Recognizing a loop and sheet on a DUF4242 protein

A surface made of an exposed loop beside a β-sheet poses a mixed chemical problem. The loop offers backbone groups that need well-placed hydrogen-bond partners, while the sheet intersperses greasy side chains with charged ones. Such a site, on a DUF4242 domain-containing protein from Sphingobacteriaceae, was the target of an 83-residue helical minibinder. All structures and outcomes here were computed, not measured, and real binding may differ.

Target sequence: MENFPELNDSQVVLLRADVNTGHILDEEFNLAINEHQKVFTLFDAAEAALLFAKEILSKNPKVECVIYKKGRTMLYHITPENVHL

Starting binder: MKELFIELYQLVKDMLKGKASIEELKEMVEKMKKATDNEEEKEYLDEILEFLDEVEESDPEVQKEKIEELRTYMIDYSKLFQQ

Folding the sequences together gives this model.
Amino acid sequence: MENFPELNDSQVVLLRADVNTGHILDEEFNLAINEHQKVFTLFDAAEAALLFAKEILSKNPKVECVIYKKGRTMLYHITPENVHL
Amino acid sequence: MKELFIELYQLVKDMLKGKASIEELKEMVEKMKKATDNEEEKEYLDEILEFLDEVEESDPEVQKEKIEELRTYMIDYSKLFQQ
Repeated sequence: MENFPELNDSQVVLLRADVNTGHILDEEFNLAINEHQKVFTLFDAAEAALLFAKEILSKNPKVECVIYKKGRTMLYHITPENVHL
Repeated sequence: MKELFIELYQLVKDMLKGKASIEELKEMVEKMKKATDNEEEKEYLDEILEFLDEVEESDPEVQKEKIEELRTYMIDYSKLFQQ
């Protein structure tokens, strides 16, 4: 899987994982086992990432998302249990 | 180890639903430590045990938050156990 990208203060990234196993998925929802697989989706603001995560879960109920800010600090963890909050 | 990691992840989810205990998590982590000779895996599992001790000592109102943090920590290291 790719390295964590360099972010400025407003940017965030979204990471996908299998809700049952915790395994990281790429942007095509395949298991991320190779360095060339893209796993981080970049957004210019956290609100955009949250909306995108909610849409992912609406179409892929076995996926969860983690949203990170600069320095790989977790801002949000979007799961089937909390997606409506 | 792959199967054991998945089992631990499910147990963490069960704890968030009130269906498992910190003691059950600790037992599972100890089982994983005994099953591996890999030092990187042992260090990771020791960090989880240390974190679980901190959760156990925390006020009940924050324990759920801390277990949520453990869940995302496991996602970050899941590739270590994917073989």

The binder's first helix lay along the target loop from Val19 to His23. Its fourth helix reached both that loop and the strands bearing target Ala17, Glu64, Val66 and His77. Each variant was made from, and compared with, the working design, meaning the best so far.

Applied to the starting binder, Gln10Gly was predicted to be roughly binding-neutral. Glycine gave up the glutamine's hydrogen bond to the backbone of target Asn20, which suggests that this bond contributed little. The working design stayed as it was.

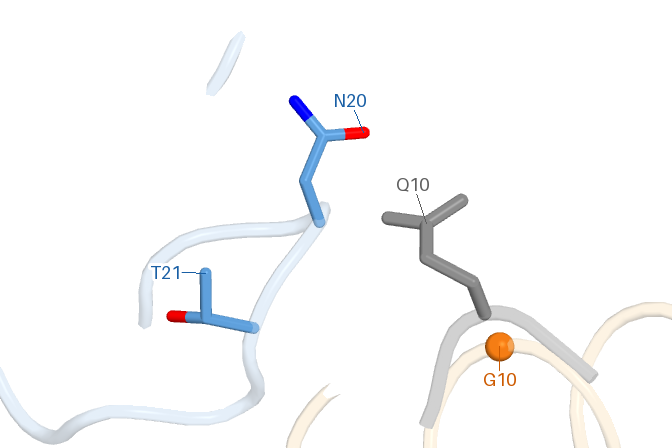
Gln10Gly near target Asn20 and Thr21, with the old side chain gray, the new residue orange and the target's residues blue. These views use one predicted model apiece and draw its polar contacts as dashes; a bond that most other predictions lack is treated as absent in the text.

Ile75Glu with Ser78Val meant a large loss in predicted affinity. Ile75 had rested against target Ala17 and Gly22, and Ser78 had hydrogen-bonded to the Gly22 backbone while touching His23. The variant could not be placed reliably. Burying a carboxylate and removing a hydroxyl could each have been costly.

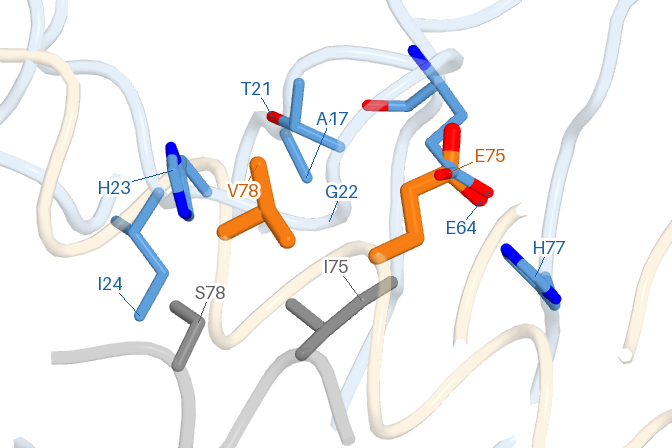
Ile75Glu and Ser78Val, overlaid on the earlier pose, near target Ala17, Gly22 and His23.

Following Arg71Lys and Thr72Asn, the modelled complex showed severely impaired binding. Binder Arg71 had formed a salt bridge with target Glu64 and leaned on His77, while Thr72 sat against target Val66, Met74 and His77. No dependable arrangement remained. Lysine lacks arginine's flat guanidinium, and asparagine is more polar than threonine, so either may have fitted poorly.

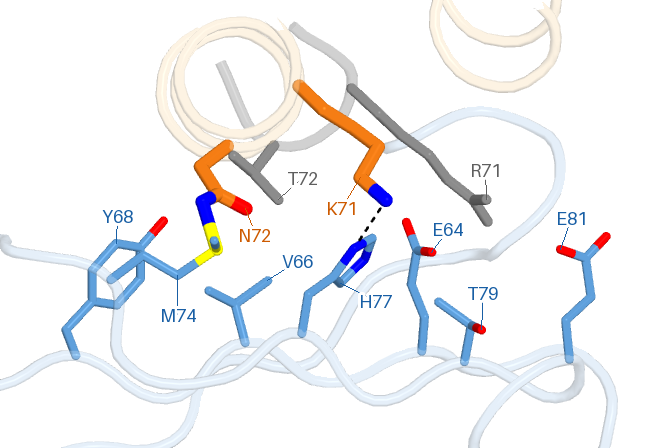
Arg71Lys and Thr72Asn near target Glu64, Val66, Met74 and His77.

With Ile75Tyr and Asp76Tyr, the binder was expected to bind far worse. Asp76 had hydrogen-bonded to target Tyr68 and paired with target Arg72. The substitutions removed that charge and put bulky rings at adjacent positions, plausibly crowding the interface, though the new pose was too uncertain to tell.

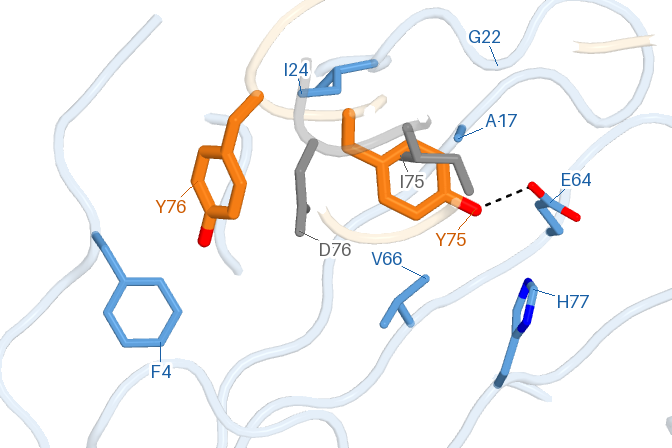
Ile75Tyr and Asp76Tyr near target Ala17, Gly22 and Val66.

In the first helix, Ile6Ser with Tyr9Met strongly disfavored predicted binding. Ile6 had touched target Thr21 and His23, while Tyr9 covered Asn20 through Gly22 and hydrogen-bonded to Glu64. Serine offers less nonpolar surface, and methionine has neither ring nor hydroxyl, which may explain why docking became uncertain.

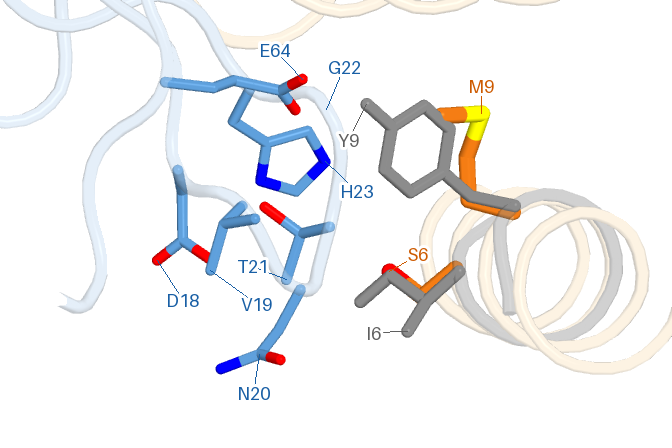
Ile6Ser and Tyr9Met, overlaid on the earlier pose, near target Asn20 through His23 and Glu64.

Glu68Lys with Gln82Arg was expected to lower affinity. Binder Glu68 had only grazed target His77, and Gln82, in the binder's tail, had lain against His23. Both substitutions added positive charge near histidines, but without a trustworthy pose the cause remained unclear.

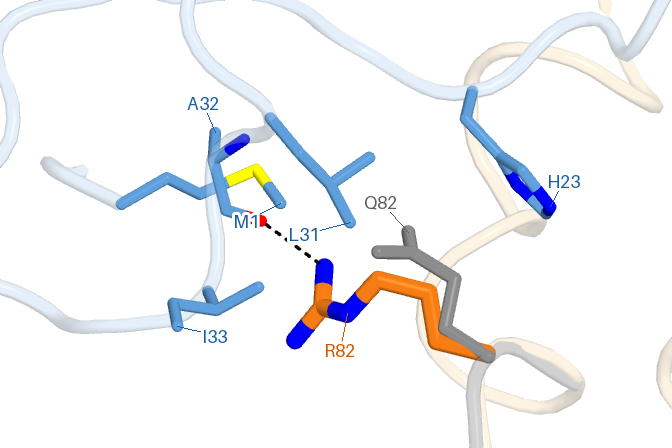
Gln82Arg near target His23, Leu31, Ala32 and Ile33.

After Ile75Met alone, computed binding was greatly impaired, and the binder had no well-defined placement. Methionine is also hydrophobic, but it is longer and unbranched. The surface at target Ala17 and Gly22, residues with little or no side chain, apparently required a particular shape as well as a nonpolar partner.

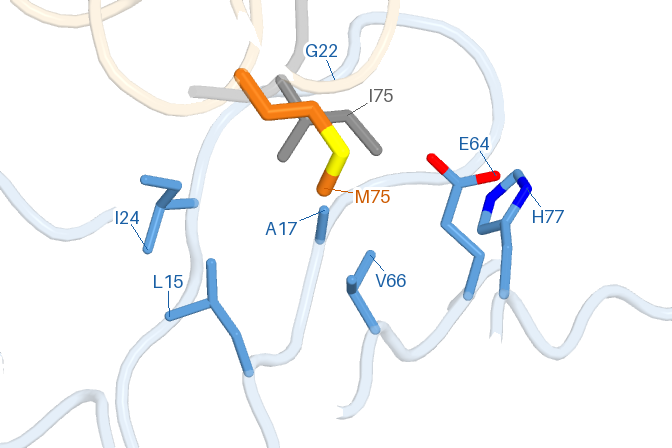
Ile75Met near target Ala17, Gly22 and Ile24.

Given Ile6Leu and Ile75Phe, the binder was predicted to bind much worse. Both positions stayed hydrophobic but lost their β-branching, and their contacts with the target loop could no longer be assigned. The ring at 75 may have been a misfit, though leucine's share was not isolated.

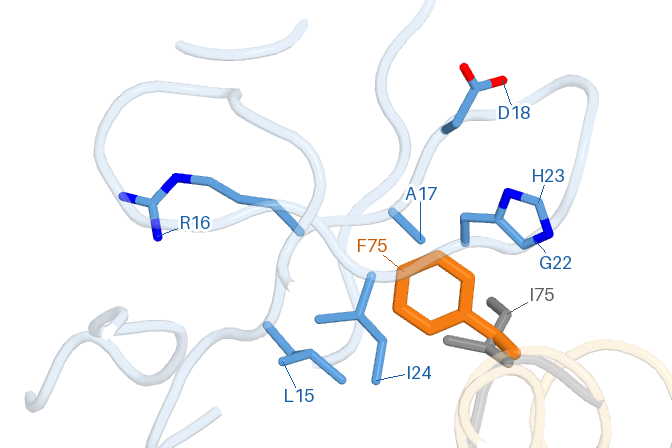
Ile75Phe, overlaid on the earlier pose, near target Ala17, Gly22 and His23.

Ile75Val with Lys79Arg heavily disfavored modelled binding and left the docking unresolved. Valine kept the branch but was a carbon shorter, perhaps underfilling the space over target Ala17 and Gly22. Arginine, replacing a lysine that had rested on target Met1, could also have contributed.

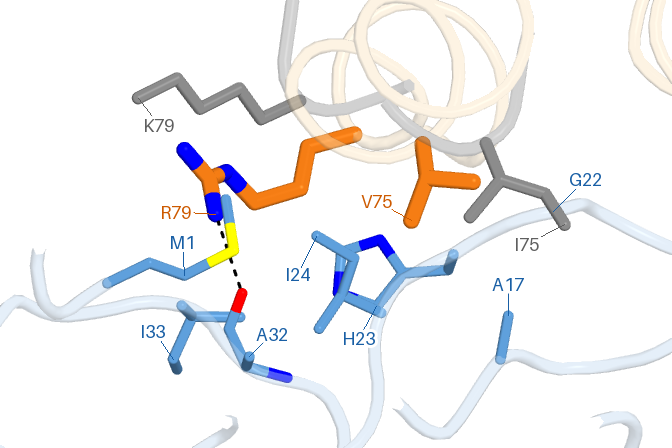
Ile75Val and Lys79Arg near target Met1, Ala17 and Gly22.

Lys13Leu was predicted to cost a great deal of affinity. The lysine had donated a hydrogen bond to the backbone of target Val19, which leucine's side chain cannot do. With that bond unavailable the pose became unreliable, suggesting that it helped to anchor the first helix.

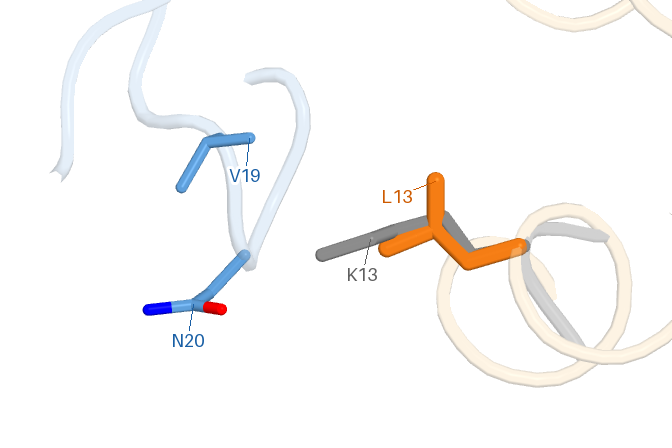
Lys13Leu, overlaid on the earlier pose, near target Val19 and Asn20.

Following Ser78Ala, predicted binding fell sharply and no convincing complex emerged. Alanine differs from serine only by the missing hydroxyl, so the hydrogen bond to the backbone of target Gly22 was the likely loss.

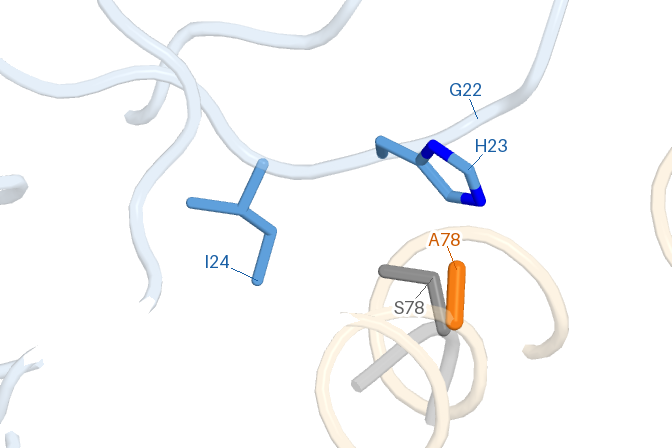
Ser78Ala, overlaid on the earlier pose, near target Gly22, His23 and Ile24.

With Glu69Lys and Lys79Tyr, the binder was expected to bind better. Glu69 had just brushed target Met74, and its replacement made no lasting contact. Tyr79 touched target Met1 more lightly than the lysine had. These contacts did not explain the gain, and neither substitution could claim it alone. This variant became the working design.

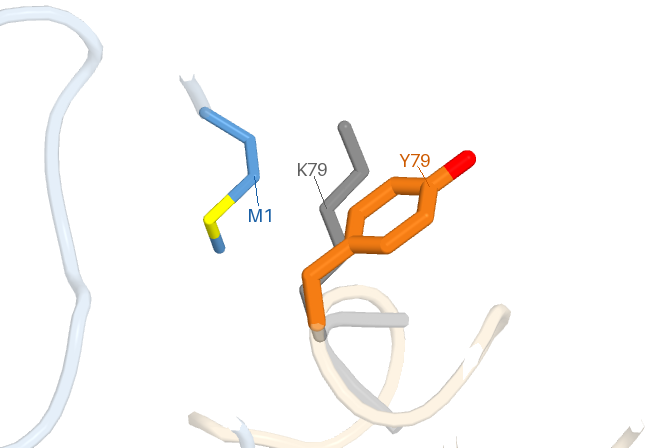
Lys79Tyr beside target Met1.

Applied to that design, Lys13Tyr with Ser78Leu strongly disfavored computed binding, leaving the binder's position in doubt. The side chains that had bonded to the backbone of target Val19 and Gly22 were both replaced. Tyrosine presumably could not reproduce lysine's geometry, and leucine offered no donor at all.

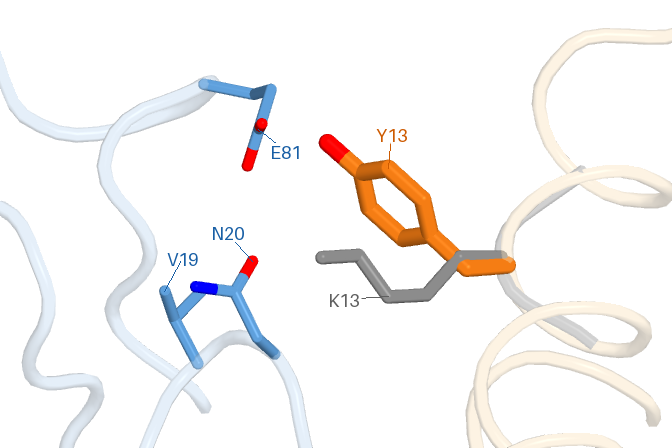
Lys13Tyr, overlaid on the earlier pose, near target Val19 and Asn20.

Tyr44Met with Glu68Leu brought a gain in predicted affinity. Position 44, in the third helix, had no steady target contact before or after. Leu68 settled against target His77, where the glutamate had by then lost touch. Binder Thr72 switched from packing against His77 to hydrogen-bonding with it, and Lys13 added a bond to target Asn20. The new nonpolar contact may have helped, as might an internal effect of Met44. Both substitutions were carried forward.

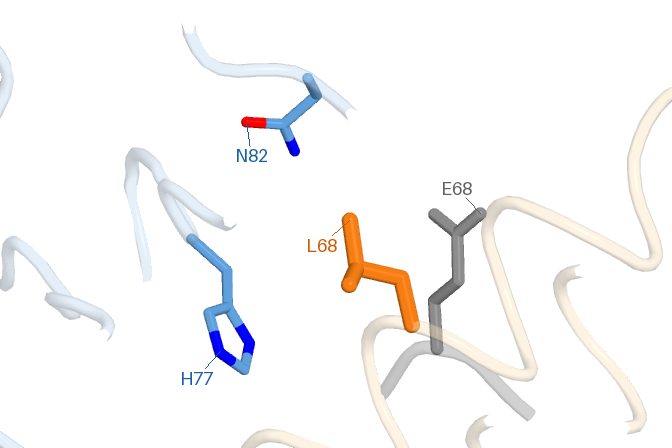
Glu68Leu near target His77 and Asn82.

After Thr72Val, the complex showed improved predicted binding. Valine replaces threonine's hydroxyl with a methyl group in nearly the same shape. It gave up the hydrogen bond to target His77 and the contact with target Tyr68, and nestled against Val66, Met74 and His77. This largely nonpolar patch seemed to prefer hydrocarbon.

Elsewhere, Ser78 gained a bond to the backbone of target Ile24 and Tyr79 closed onto Met1. The Lys13 bond to Asn20 lapsed, as did the contacts of Leu68 with His77 and Gln82 with His23. Val72 joined the working design.

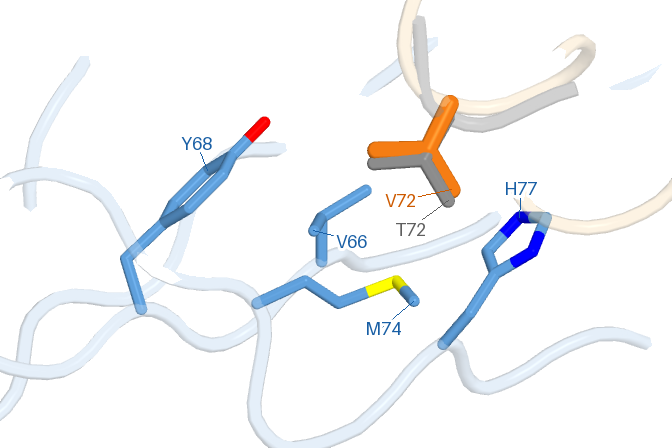
Thr72Val near target Val66, Tyr68, Met74 and His77.

With Ile75Val and Tyr79Ile, the binder was predicted to bind far worse. Val75 still touched target Ala17 and Gly22 but fell short of Glu64, which isoleucine had reached in the working design. Ile79 kept the Met1 contact, and Gln82 returned to His23. Looser packing at 75 was a plausible cause, although the loss of the ring at 79 was not separated from it.

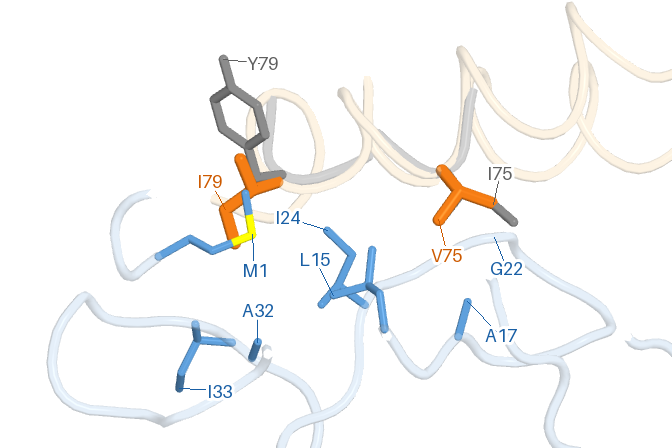
Ile75Val and Tyr79Ile near target Met1, Ala17 and Gly22.

Tyr9Gln on its own greatly disfavored modelled binding, and no settled pose was found. Glutamine can form hydrogen bonds, but it lacks the reach and broad face with which tyrosine had bonded to target Glu64 while covering Asn20, Thr21 and Gly22. That combination appeared to matter.

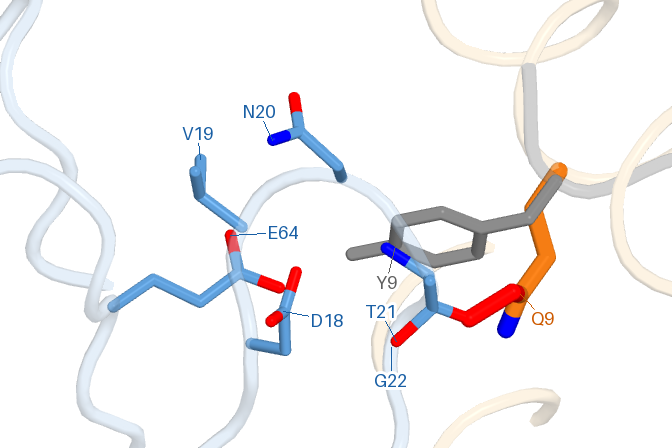
Tyr9Gln near target Asn20, Thr21, Gly22 and Glu64.

Lys2Arg with Asp76Leu meant a loss in predicted affinity. Binder position 2 skimmed target His23 with either side chain. Leu76 lay against target Tyr68, but forfeited the aspartate's hydrogen bond to it and the salt bridge with target Arg72. Those polar losses were the likelier explanation.

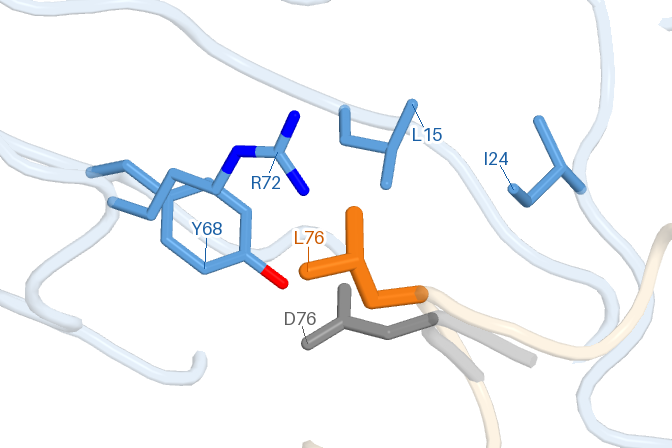
Asp76Leu near target Tyr68 and Arg72.

Following Leu68Tyr and Arg71Tyr, computed binding was severely impaired. Binder Tyr68 gained packing and a hydrogen bond with target His77. Tyr71 kept the His77 contact but exchanged the Glu64 salt bridge for a neutral hydrogen bond. Gln82 picked up contacts with target His23 and Ile24, while Ile75 lost Ala17 and Gly22. The rings may have levered the helix off its seat, a cost the new contacts did not repay.

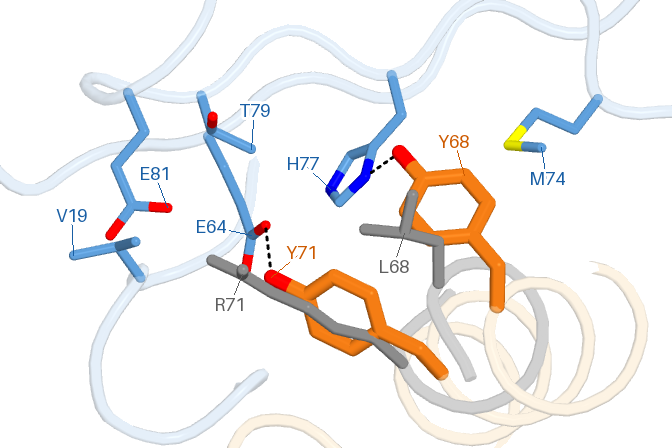
Leu68Tyr and Arg71Tyr near target Glu64, Met74 and His77.

The best design overall carried Tyr44Met, Glu68Leu, Glu69Lys, Thr72Val and Lys79Tyr. It was predicted to bind far better than the starting binder, with a confidently modelled interface.

Final binder: MKELFIELYQLVKDMLKGKASIEELKEMVEKMKKATDNEEEKEMLDEILEFLDEVEESDPEVQKEKILKLRVYMIDYSYLFQQ

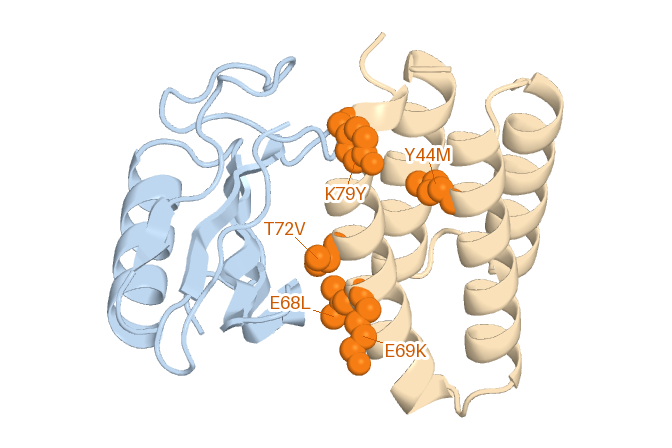
The final complex, with the target pale blue, the binder pale orange and the side chains that differ from the start as orange spheres.

The predictions favor a binder that fits the target loop closely. It needs isoleucine at 75 over target Ala17 and Gly22, tyrosine at 9 spanning the loop and reaching Glu64, and Lys13 and Ser78 as donors to the loop's backbone. On the sheet they favor a small, branched, nonpolar side chain at 72, facing target Val66, Met74 and His77. They also support keeping binder Arg71 opposite target Glu64, binder Asp76 opposite target Arg72, and Ile6 against the loop, although these were changed only in combination.

The side chain at binder position 10 appears dispensable, and Met44, Leu68, Lys69 and Tyr79 are supported only in the pairs in which they arrived. The predictions argue against reshaping position 75, removing the donors at 13 and 78, or trading the salt bridges for bulky neutral side chains.